Shaping an antibody against a DUF2500 protein

How can one binding surface suit acidic side chains, a lysine and exposed hydrophobic groups all at once? That is the problem posed by this site on a DUF2500 domain-containing protein from Bacillales. Charged groups need polar partners to replace the water they lose, while hydrophobic ones need a close fit. Every structure and outcome described here is a computed prediction, plausible but untested by experiment.

The target sequence: MRSWIANNASPLIKASSKAVTKRTEVWGGSGESSAHTSYYVTFEFEDGGRLELQVRDQDFGLIVEGDRGELLYQGTRFKSFDRVKQTEQLNF

The starting antibody Fv: VH: DVQLVESGGGLVQPGGSRKLSCAASGFSVSRGTMHWVRQAPEKGLEWVAYIRNLIPKIYYADTVKGRFTISRDNPKNTLFLQMTSLRSEDTAMYYCARSATTPGYAGKGKEVWGAGTTVTVSS VL: DIQLTQSPASLAVSLGQRVTISCRASESLTSDDYSYLQWYQQKPGQPPKLLIYAASNLASGVPARFSGSGSGTDFSLNIHPVEEDDIAMYFCQQDYSDSRTFGGGTKLEIK

Predicted structure:
């Protein structure tokens, strides 16, 4: 609730970034109860600042540490990471 | 305090060369997108060149391609604009700036400009 | 290069009034709901100062009486209420393409 309100009030930001670390958090699950997994990626910006964002499992699977790209987010809400392809890096 | 100070302007004849410097303090020129922007007397703004660090790219306006070179010296924390084959239409106040499109910690896209240095191309 | 056309070229208004400055781009500046359009203020004898980024986001330290709107090819800067400190040139600027460009500018004066 509070995160949703704060994120909706936050500006939509697109910024160059690098995925620097990934982590998962497993919670719940005991005996017959299902476990839940949350997926997180930490991004580093041009100024050296870092922001950890929760991502969907499909995004987590496609982002590799060291990937560079354009990160789109709003507050703590991840929207997309448009990864720079190898050929674009070589084009200067 | 964050500051950019341009230098190296002055009078130069057509076809000449000049190297502008932009000394940064309070932040590193390697941690942001750095720009040169110029303004001819009583005219609007024209983006000249920029250099990015994280997705490393250098871009030039078509009006200066092949004649101007942007570079930086990270140990000296200084941005440069090497200008060659100067023309009368290059006469302008030249500003250096750090882009606001880079999110940062508390600064969150804070843009910084220098006061400018004037280049006059005249015979 | 993407051309930006500002209107009006100049205007004079009374303190407290609302000002709207228009910027029209020769091609769309919007992708994935993100607009690559900035607004700058330049007071006489000073370098430009960023007011708005990404069409509608206020830059740090800019008063809430400034606002930006629009998408695609049509964008607006709004100032309400106008104060004496707002006497300046105003420029839109795009960074959709690598060949970044500015609009021609709008001069704001107070009657």

Binder residues are marked heavy or light, and numbering runs sequentially along each chain instead of following an antibody scheme. Each mutant is made from the current lead, the best design so far.

1. The first substitution is heavy Thr102 to Ile, in CDR-H3, where the threonine only grazes target Glu46 and Asp47. Would a colleague be right to expect poorer binding than from the starting design? No, the mutant is predicted to bind more strongly and becomes the current lead. The isoleucine rests against target Ile13 and Phe45. Covering these hydrophobic groups probably outweighs the loss of a hydrogen bond from light Asn57 to the backbone of target Leu12.

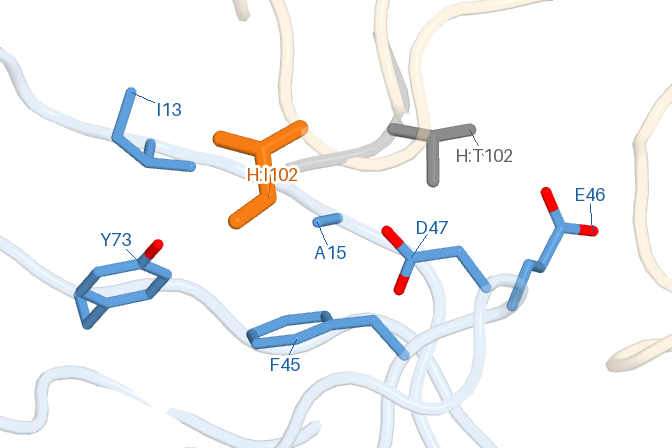
Heavy Thr102 to Ile, with the old side chain gray, the new one orange, and target residues including Ile13, Phe45 and Glu46 blue. These views use one predicted model apiece and draw its polar contacts as dashes; some don't hold up in repeat predictions, and the text doesn't count them.

2. Heavy Thr33 hydrogen-bonds to target Glu46, heavy Gly109 brushes target Asp47, and light Asp32 skims target Leu12 and Leu72. Should the combination of heavy Thr33 to Ile, heavy Gly109 to Arg and light Asp32 to Leu be avoided? Yes, predicted binding drops sharply. No reliable binding arrangement emerges. Isoleucine cannot supply the threonine's hydroxyl, though any of the three substitutions could be responsible.

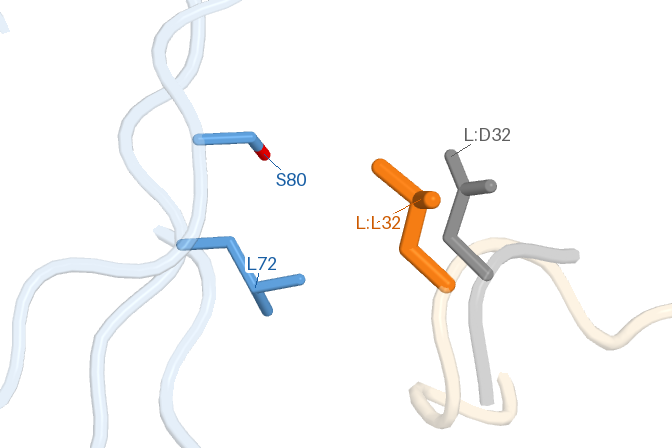
Light Asp32 to Leu, with target Leu72 and Ser80.

3. Heavy Arg31, in CDR-H1, lies loosely against target Glu44, Glu46, Asp47 and Gly48. Is binding impaired by heavy Arg31 to His? Yes, severely, according to the prediction, which cannot place the antibody with confidence. Such faint contacts hardly explain the loss. Arginine may attract this acidic patch from a distance, as the shorter, mostly neutral histidine would not.

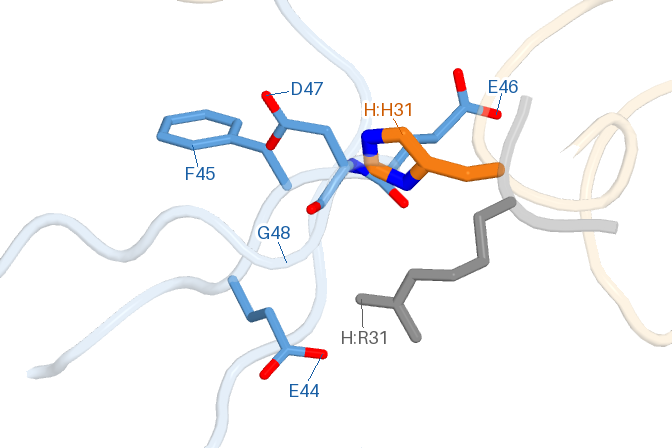
Heavy Arg31 to His, overlaid on the earlier pose beside target Glu44, Glu46 and Asp47.

4. Heavy Ser28 and Ala100 have no lasting target contact, and light Asp33 just reaches target Leu12. How do heavy Ser28 to Thr, heavy Ala100 to Tyr and light Asp33 to Gly change affinity? They probably lower it greatly, and the modelled complex is uncertain. The old contacts offer little explanation, although a bulky tyrosine or a flexible glycine could reshape a loop.

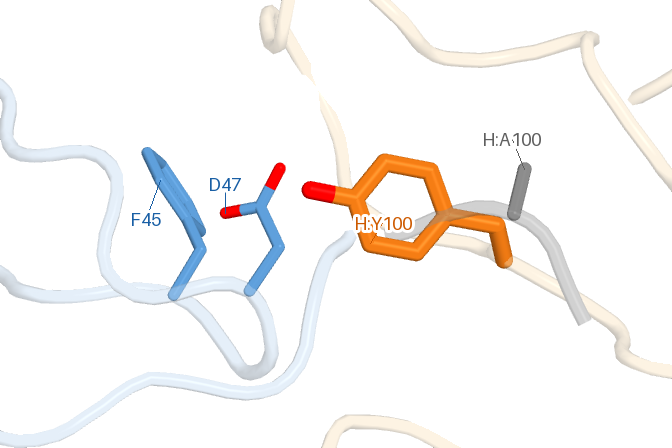
Heavy Ala100 to Tyr, overlaid on the earlier pose with target Phe45 and Asp47.

5. This mutant combines heavy Arg31 to Leu, heavy Ile55 to Glu and light Tyr36 to Arg. The old arginine borders the acidic patch, the isoleucine sits against target Ser16, Gly69, Glu70 and Val84, and the tyrosine hydrogen-bonds to target Lys14. Is it a weaker or stronger partner? Far weaker, the prediction suggests, with no dependable pose. Like charges placed near target Glu70 and Lys14 may add to the cost of losing heavy Arg31.

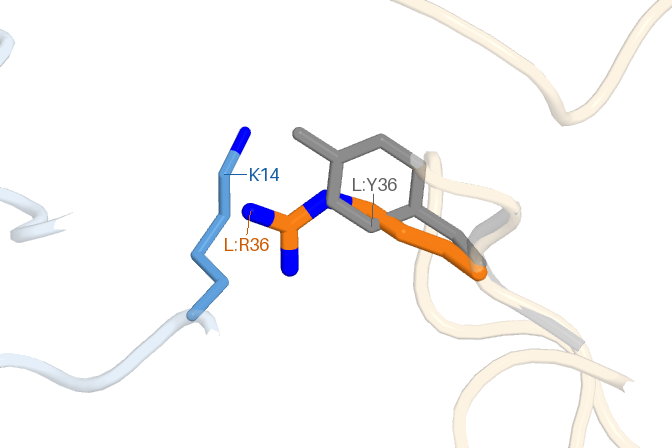
Light Tyr36 to Arg, overlaid on the earlier pose beside target Lys14.

6. Light Tyr34 lies against target Leu12, Lys14 and Leu72, light Asp32 grazes those same leucines, and light Tyr53 meets target Ile13. Is a colleague right that light Asp32 to Phe, Tyr34 to Leu and Tyr53 to Pro together weaken binding? Yes, predicted binding is much poorer, and the antibody finds no convincing position. Losing two aromatic contacts is a plausible cause, and proline may also distort the framework.

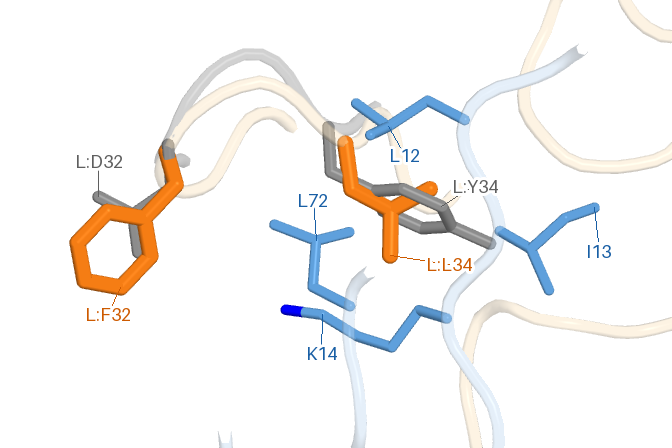
Light Asp32 to Phe and Tyr34 to Leu, overlaid on the earlier pose with target Leu12, Lys14 and Leu72.

7. Heavy Thr33 and Thr101 hydrogen-bond to target Glu46 and Asp47 respectively, while heavy Leu54 contacts target Ser16, Ser17 and Glu46. Should we avoid combining heavy Thr33 to Arg, Leu54 to Met and Thr101 to Lys? Yes, computed binding drops. The arginine makes a salt bridge with target Glu46 and a hydrogen bond to target Ser16, and the methionine adds target Lys18 and Phe45. However, the lysine scarcely reaches target Asp47, and heavy Arg52 loses its bond to target Ser16. The new contacts apparently fail to repay those lost.

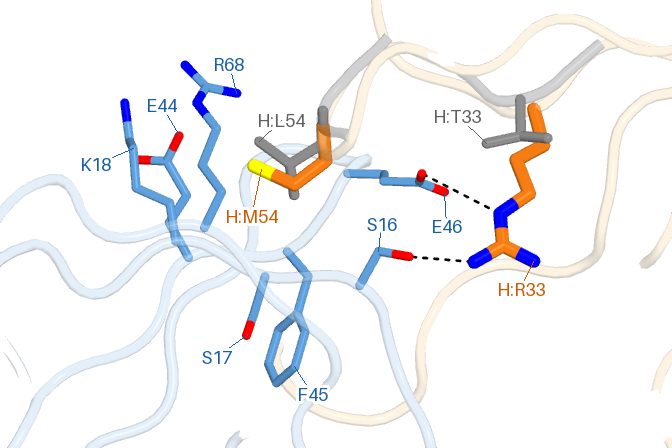
Heavy Leu54 to Met and Thr33 to Arg, with target Ser16, Lys18, Phe45 and Glu46.

8. Heavy Thr101 touches target Glu46 besides bonding to target Asp47, whereas heavy Ala106 and Glu111 have no stable target partner. Is binding impaired by heavy Thr101 to Val, Ala106 to Arg and Glu111 to Met? Yes, it is predicted to suffer badly, leaving no trustworthy pose. Valine keeps threonine's shape but lacks its hydroxyl, which may matter beside an aspartate, though that effect is not isolated.

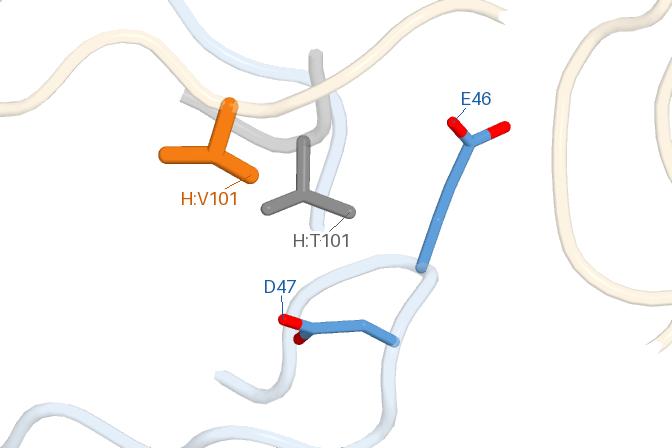
Heavy Thr101 to Val, overlaid on the earlier pose with target Glu46 and Asp47.

9. Heavy Leu54, in CDR-H2, rests on target Ser16, Ser17 and Glu46 and makes a backbone hydrogen bond to target Arg68. Heavy Lys110 and light Ser35 make no consistent contact. How do heavy Leu54 to Ile, heavy Lys110 to Arg and light Ser35 to Asn change affinity? They probably raise it, by this prediction, and all three join the current lead. Isoleucine keeps the old contacts and adds packing against target Phe45 and Arg68. Its branching may fit better, although the other two substitutions, still without contacts, could help indirectly.

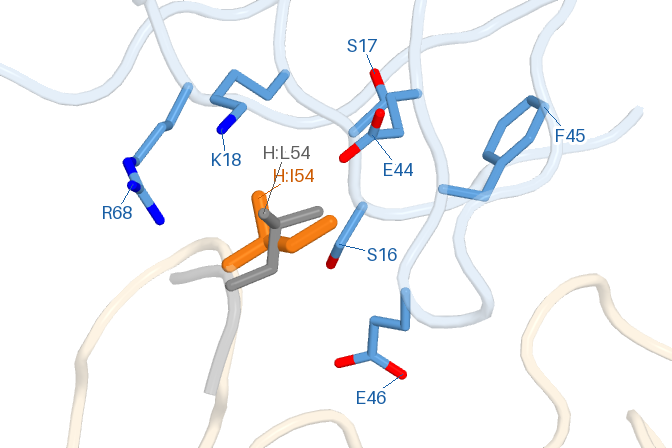
Heavy Leu54 to Ile, with target Ser16, Ser17, Phe45, Glu46 and Arg68.

10. Heavy Arg52 hydrogen-bonds to target Ser16 and forms a salt bridge with target Glu70, heavy Ile54 packs as just described, and heavy Lys57 has no regular contact. Do heavy Arg52 to Ile, Ile54 to Leu and Lys57 to Phe make a weaker or stronger partner? Much weaker, it appears from the model, which settles on no clear complex. Leucine served in earlier leads, so the lost arginine interactions are the likelier cause.

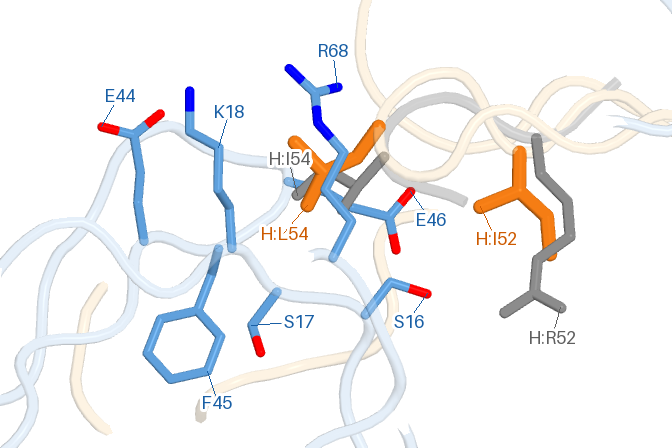
Heavy Ile54 to Leu and Arg52 to Ile, with target Ser16, Phe45, Glu46 and Arg68.

11. Heavy Ile54 and Ile102 both touch target Phe45, the latter also covers target Ile13, and light Asp33 brushes target Leu12. Is it true, as a colleague suspects, that heavy Ile54 to Leu, heavy Ile102 to Ser and light Asp33 to Gly weaken binding? Yes, by a wide predicted margin. The antibody shifts, the leucine no longer packs against target Phe45 or Arg68, and the serine merely grazes target Asp47. Reduced hydrophobic contact probably contributes.

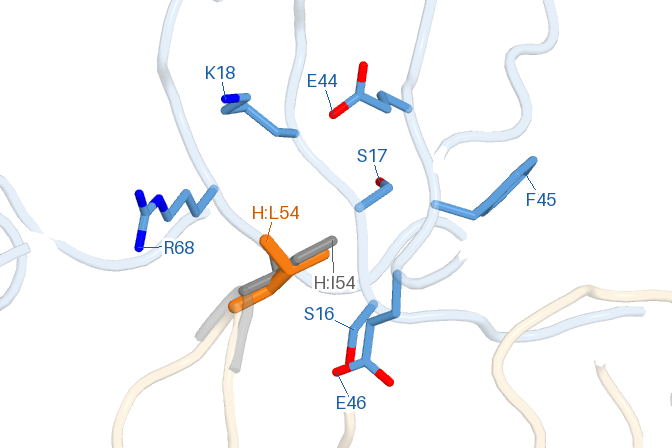
Heavy Ile54 to Leu, with target Ser16, Ser17, Phe45 and Arg68.

12. Heavy Thr33 bonds to target Glu46, heavy Pro103 leans on target Lys14, and light Tyr34 spans target Leu12, Ile13, Lys14 and Leu72. Should the set of heavy Thr33 to Lys, heavy Pro103 to Glu and light Tyr34 to Gln be avoided? Yes, expected binding falls steeply, and the antibody's placement becomes doubtful. The new charges look complementary, but perhaps cannot replace a short hydrogen-bonding side chain and two well-fitted rings.

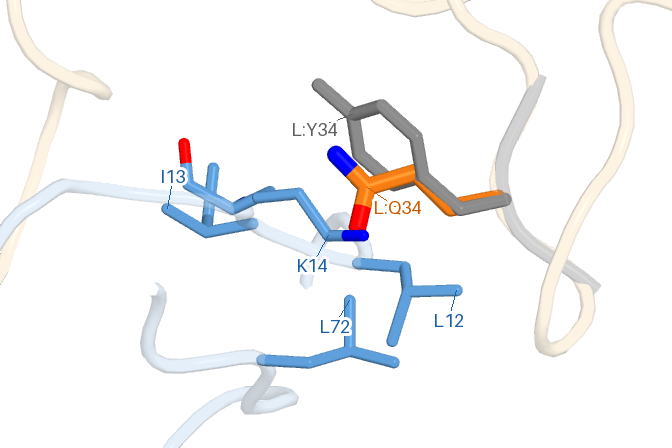
Light Tyr34 to Gln, overlaid on the earlier pose with target Leu12, Ile13, Lys14 and Leu72.

13. Heavy Arg31 skirts the acidic patch, while light Tyr34 and Tyr36 both contact target Lys14. Is binding impaired by heavy Arg31 to His, light Tyr34 to Arg and light Tyr36 to Phe? Yes, heavily in the model, with no credible pose. The histidine was already damaging alone. Placing arginine near target Lys14 and removing that lysine's hydroxyl partner may cost more.

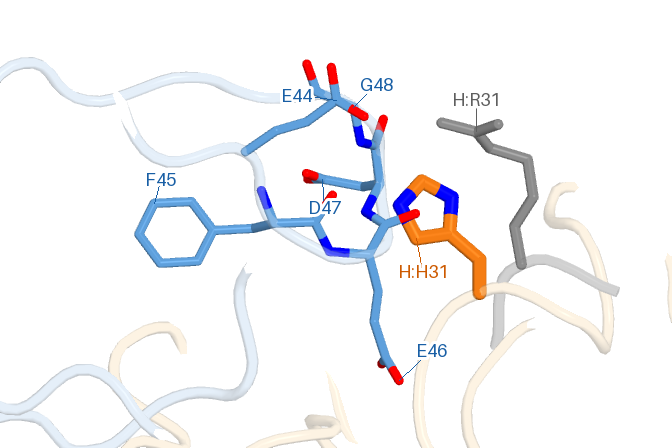
Heavy Arg31 to His, overlaid on the earlier pose with target Glu44 through Gly48.

14. Heavy Pro56 contacts target Gln89, heavy Ile102 covers target Ile13 and Phe45, and heavy Tyr105 skims target Asp47. How do heavy Pro56 to Leu, Ile102 to Ala and Tyr105 to Trp change affinity? They are expected to lower it greatly, and the complex is left unresolved. Alanine, like threonine and serine before it, may offer too little hydrophobic surface, though the other substitutions could share the blame.

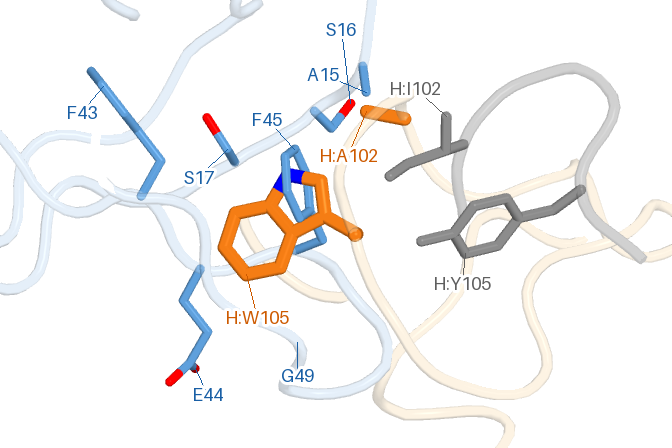
Heavy Tyr105 to Trp and Ile102 to Ala, overlaid on the earlier pose with target Ala15, Phe45 and Gly49.

15. Heavy Ala106, in CDR-H3, has no persistent target contact. Does heavy Ala106 to Gln give a weaker or stronger partner? Apparently neither: predicted binding is about the same, and the current lead keeps its alanine. The glutamine also finds no stable partner, which probably explains the indifference.

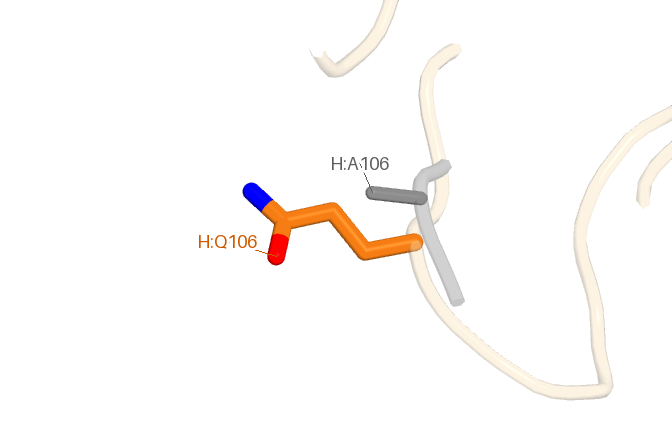
Heavy Ala106 to Gln, with no target residue close enough to be drawn.

16. Heavy Pro103 rests against target Lys14. Is a colleague right to think that the heavy Pro103 to Lys mutant binds more poorly than the current lead? Yes, far more poorly, the model predicts. The new lysine holds no steady contact. Proline's ring probably provides both packing and a restrained loop shape, which a long, flexible side chain would lose.

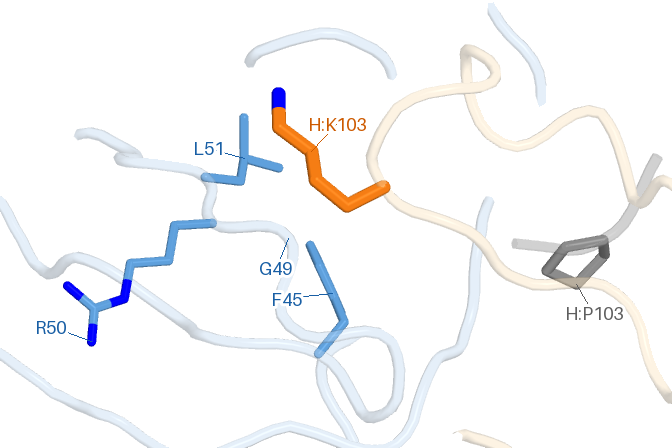
Heavy Pro103 to Lys, with the old binder overlaid on the new pose near target Phe45, Gly49, Arg50 and Leu51.

17. Heavy Arg31 borders the acidic patch, heavy Arg52 engages target Ser16 and Glu70, and heavy Asn53 touches target Glu46. Should we avoid combining heavy Arg31 to Lys, Arg52 to Thr and Asn53 to Arg? Yes, modelled binding drops a long way. In a shifted pose, heavy Arg53 gains a salt bridge with target Glu44 and hydrogen bonds to the backbone of target Phe45 and Glu46. But heavy Thr52 keeps neither of arginine's bonds, and heavy Ile54, heavy Ile55 and light Tyr53 each lose packing. These losses seem to outweigh the local gain.

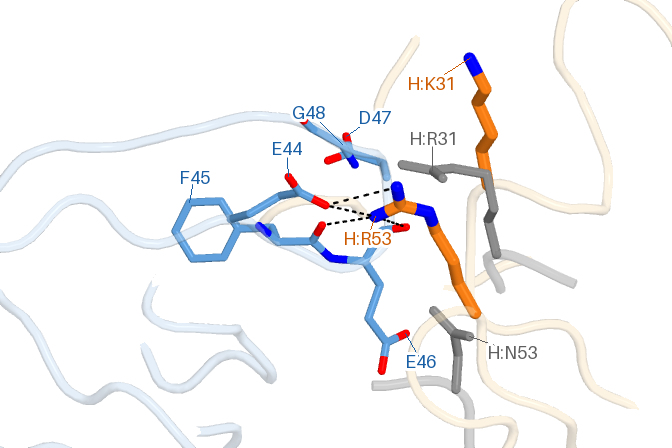
Heavy Asn53 to Arg and Arg31 to Lys, with target Glu44, Phe45, Glu46 and Asp47.

18. Heavy Ala106, Gly109 and Glu111 all lie in CDR-H3 without lasting target contacts. Is binding impaired by heavy Ala106 to Gln, Gly109 to Leu and Glu111 to Met? Not at all: it is predicted to improve, and this mutant becomes the current lead. The pose shifts and the glutamine hydrogen-bonds to target Ser10. Heavy Gly32 and Asn53 gain bonds to the backbone of target Glu46, and heavy Arg31 settles against target Asp47. In exchange, heavy Ile54, Thr101 and Ile102 stop packing against target Arg68, Asp47 and Ile13, respectively. Since the glutamine was neutral alone, the leucine and methionine may reshape the loop, although neither steadily touches the target.

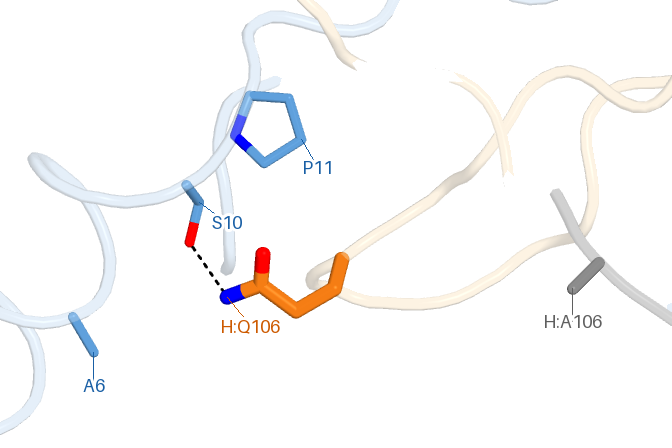
Heavy Ala106 to Gln, with the old binder overlaid on the new pose near target Ala6, Ser10 and Pro11.

This last mutant is the best design overall, with a confidently modelled interface and predicted binding far better than at the start. It carries heavy Ile54, Ile102, Gln106, Leu109, Arg110 and Met111, together with light Asn35.

Its sequence: VH: DVQLVESGGGLVQPGGSRKLSCAASGFSVSRGTMHWVRQAPEKGLEWVAYIRNIIPKIYYADTVKGRFTISRDNPKNTLFLQMTSLRSEDTAMYYCARSATIPGYQGKLRMVWGAGTTVTVSS VL: DIQLTQSPASLAVSLGQRVTISCRASESLTSDDYNYLQWYQQKPGQPPKLLIYAASNLASGVPARFSGSGSGTDFSLNIHPVEEDDIAMYFCQQDYSDSRTFGGGTKLEIK

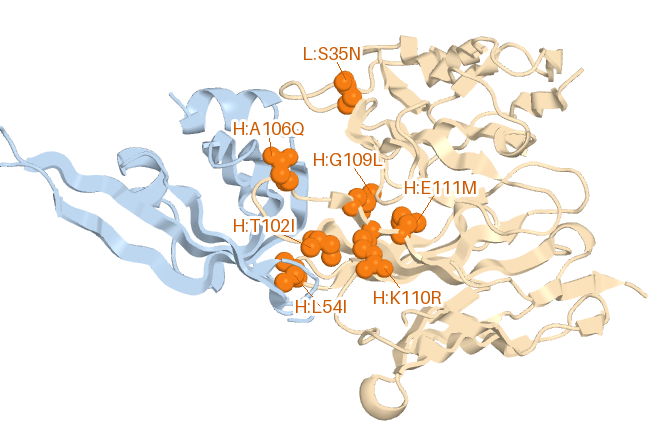
The whole final complex, with the target pale blue, the binder pale orange and side chains that differ from the start as orange spheres.

What, then, does this target want? Around its acidic residues, the predictions favor precisely placed polar groups: heavy Arg31 beside target Asp47, heavy Thr33 and Asn53 bonding to target Glu46, and heavy Arg52 linking target Ser16 and Glu70. Next to these, they favor branched hydrophobic side chains at heavy positions 54 and 55. On the light chain, Tyr34 and Tyr36 supply aromatic surfaces around target Lys14, and the latter adds a hydrogen bond.

In CDR-H3, the predictions favor hydrophobic cover for target Phe45 and a loop shaped to deliver it. Heavy Ile102 provides that cover in the earlier leads, while heavy Thr101 and Pro103 do so in the final pose. There, heavy Tyr105 lies against target Leu51, Leu53, Gly75 and Thr76, and heavy Gly104 and Gln106 bond to target Tyr73 and Ser10, respectively. Light Asp32 remains near target Asp82, a possible source of repulsion.

The predictions argue most directly against histidine at heavy position 31 and lysine at heavy position 103. Less certainly, because the substitutions come in groups, they disfavor removing heavy Arg52, replacing heavy Thr33 or the light-chain tyrosines at the interface, shrinking heavy Ile102, and gaining a salt bridge at the expense of contacts that already fit.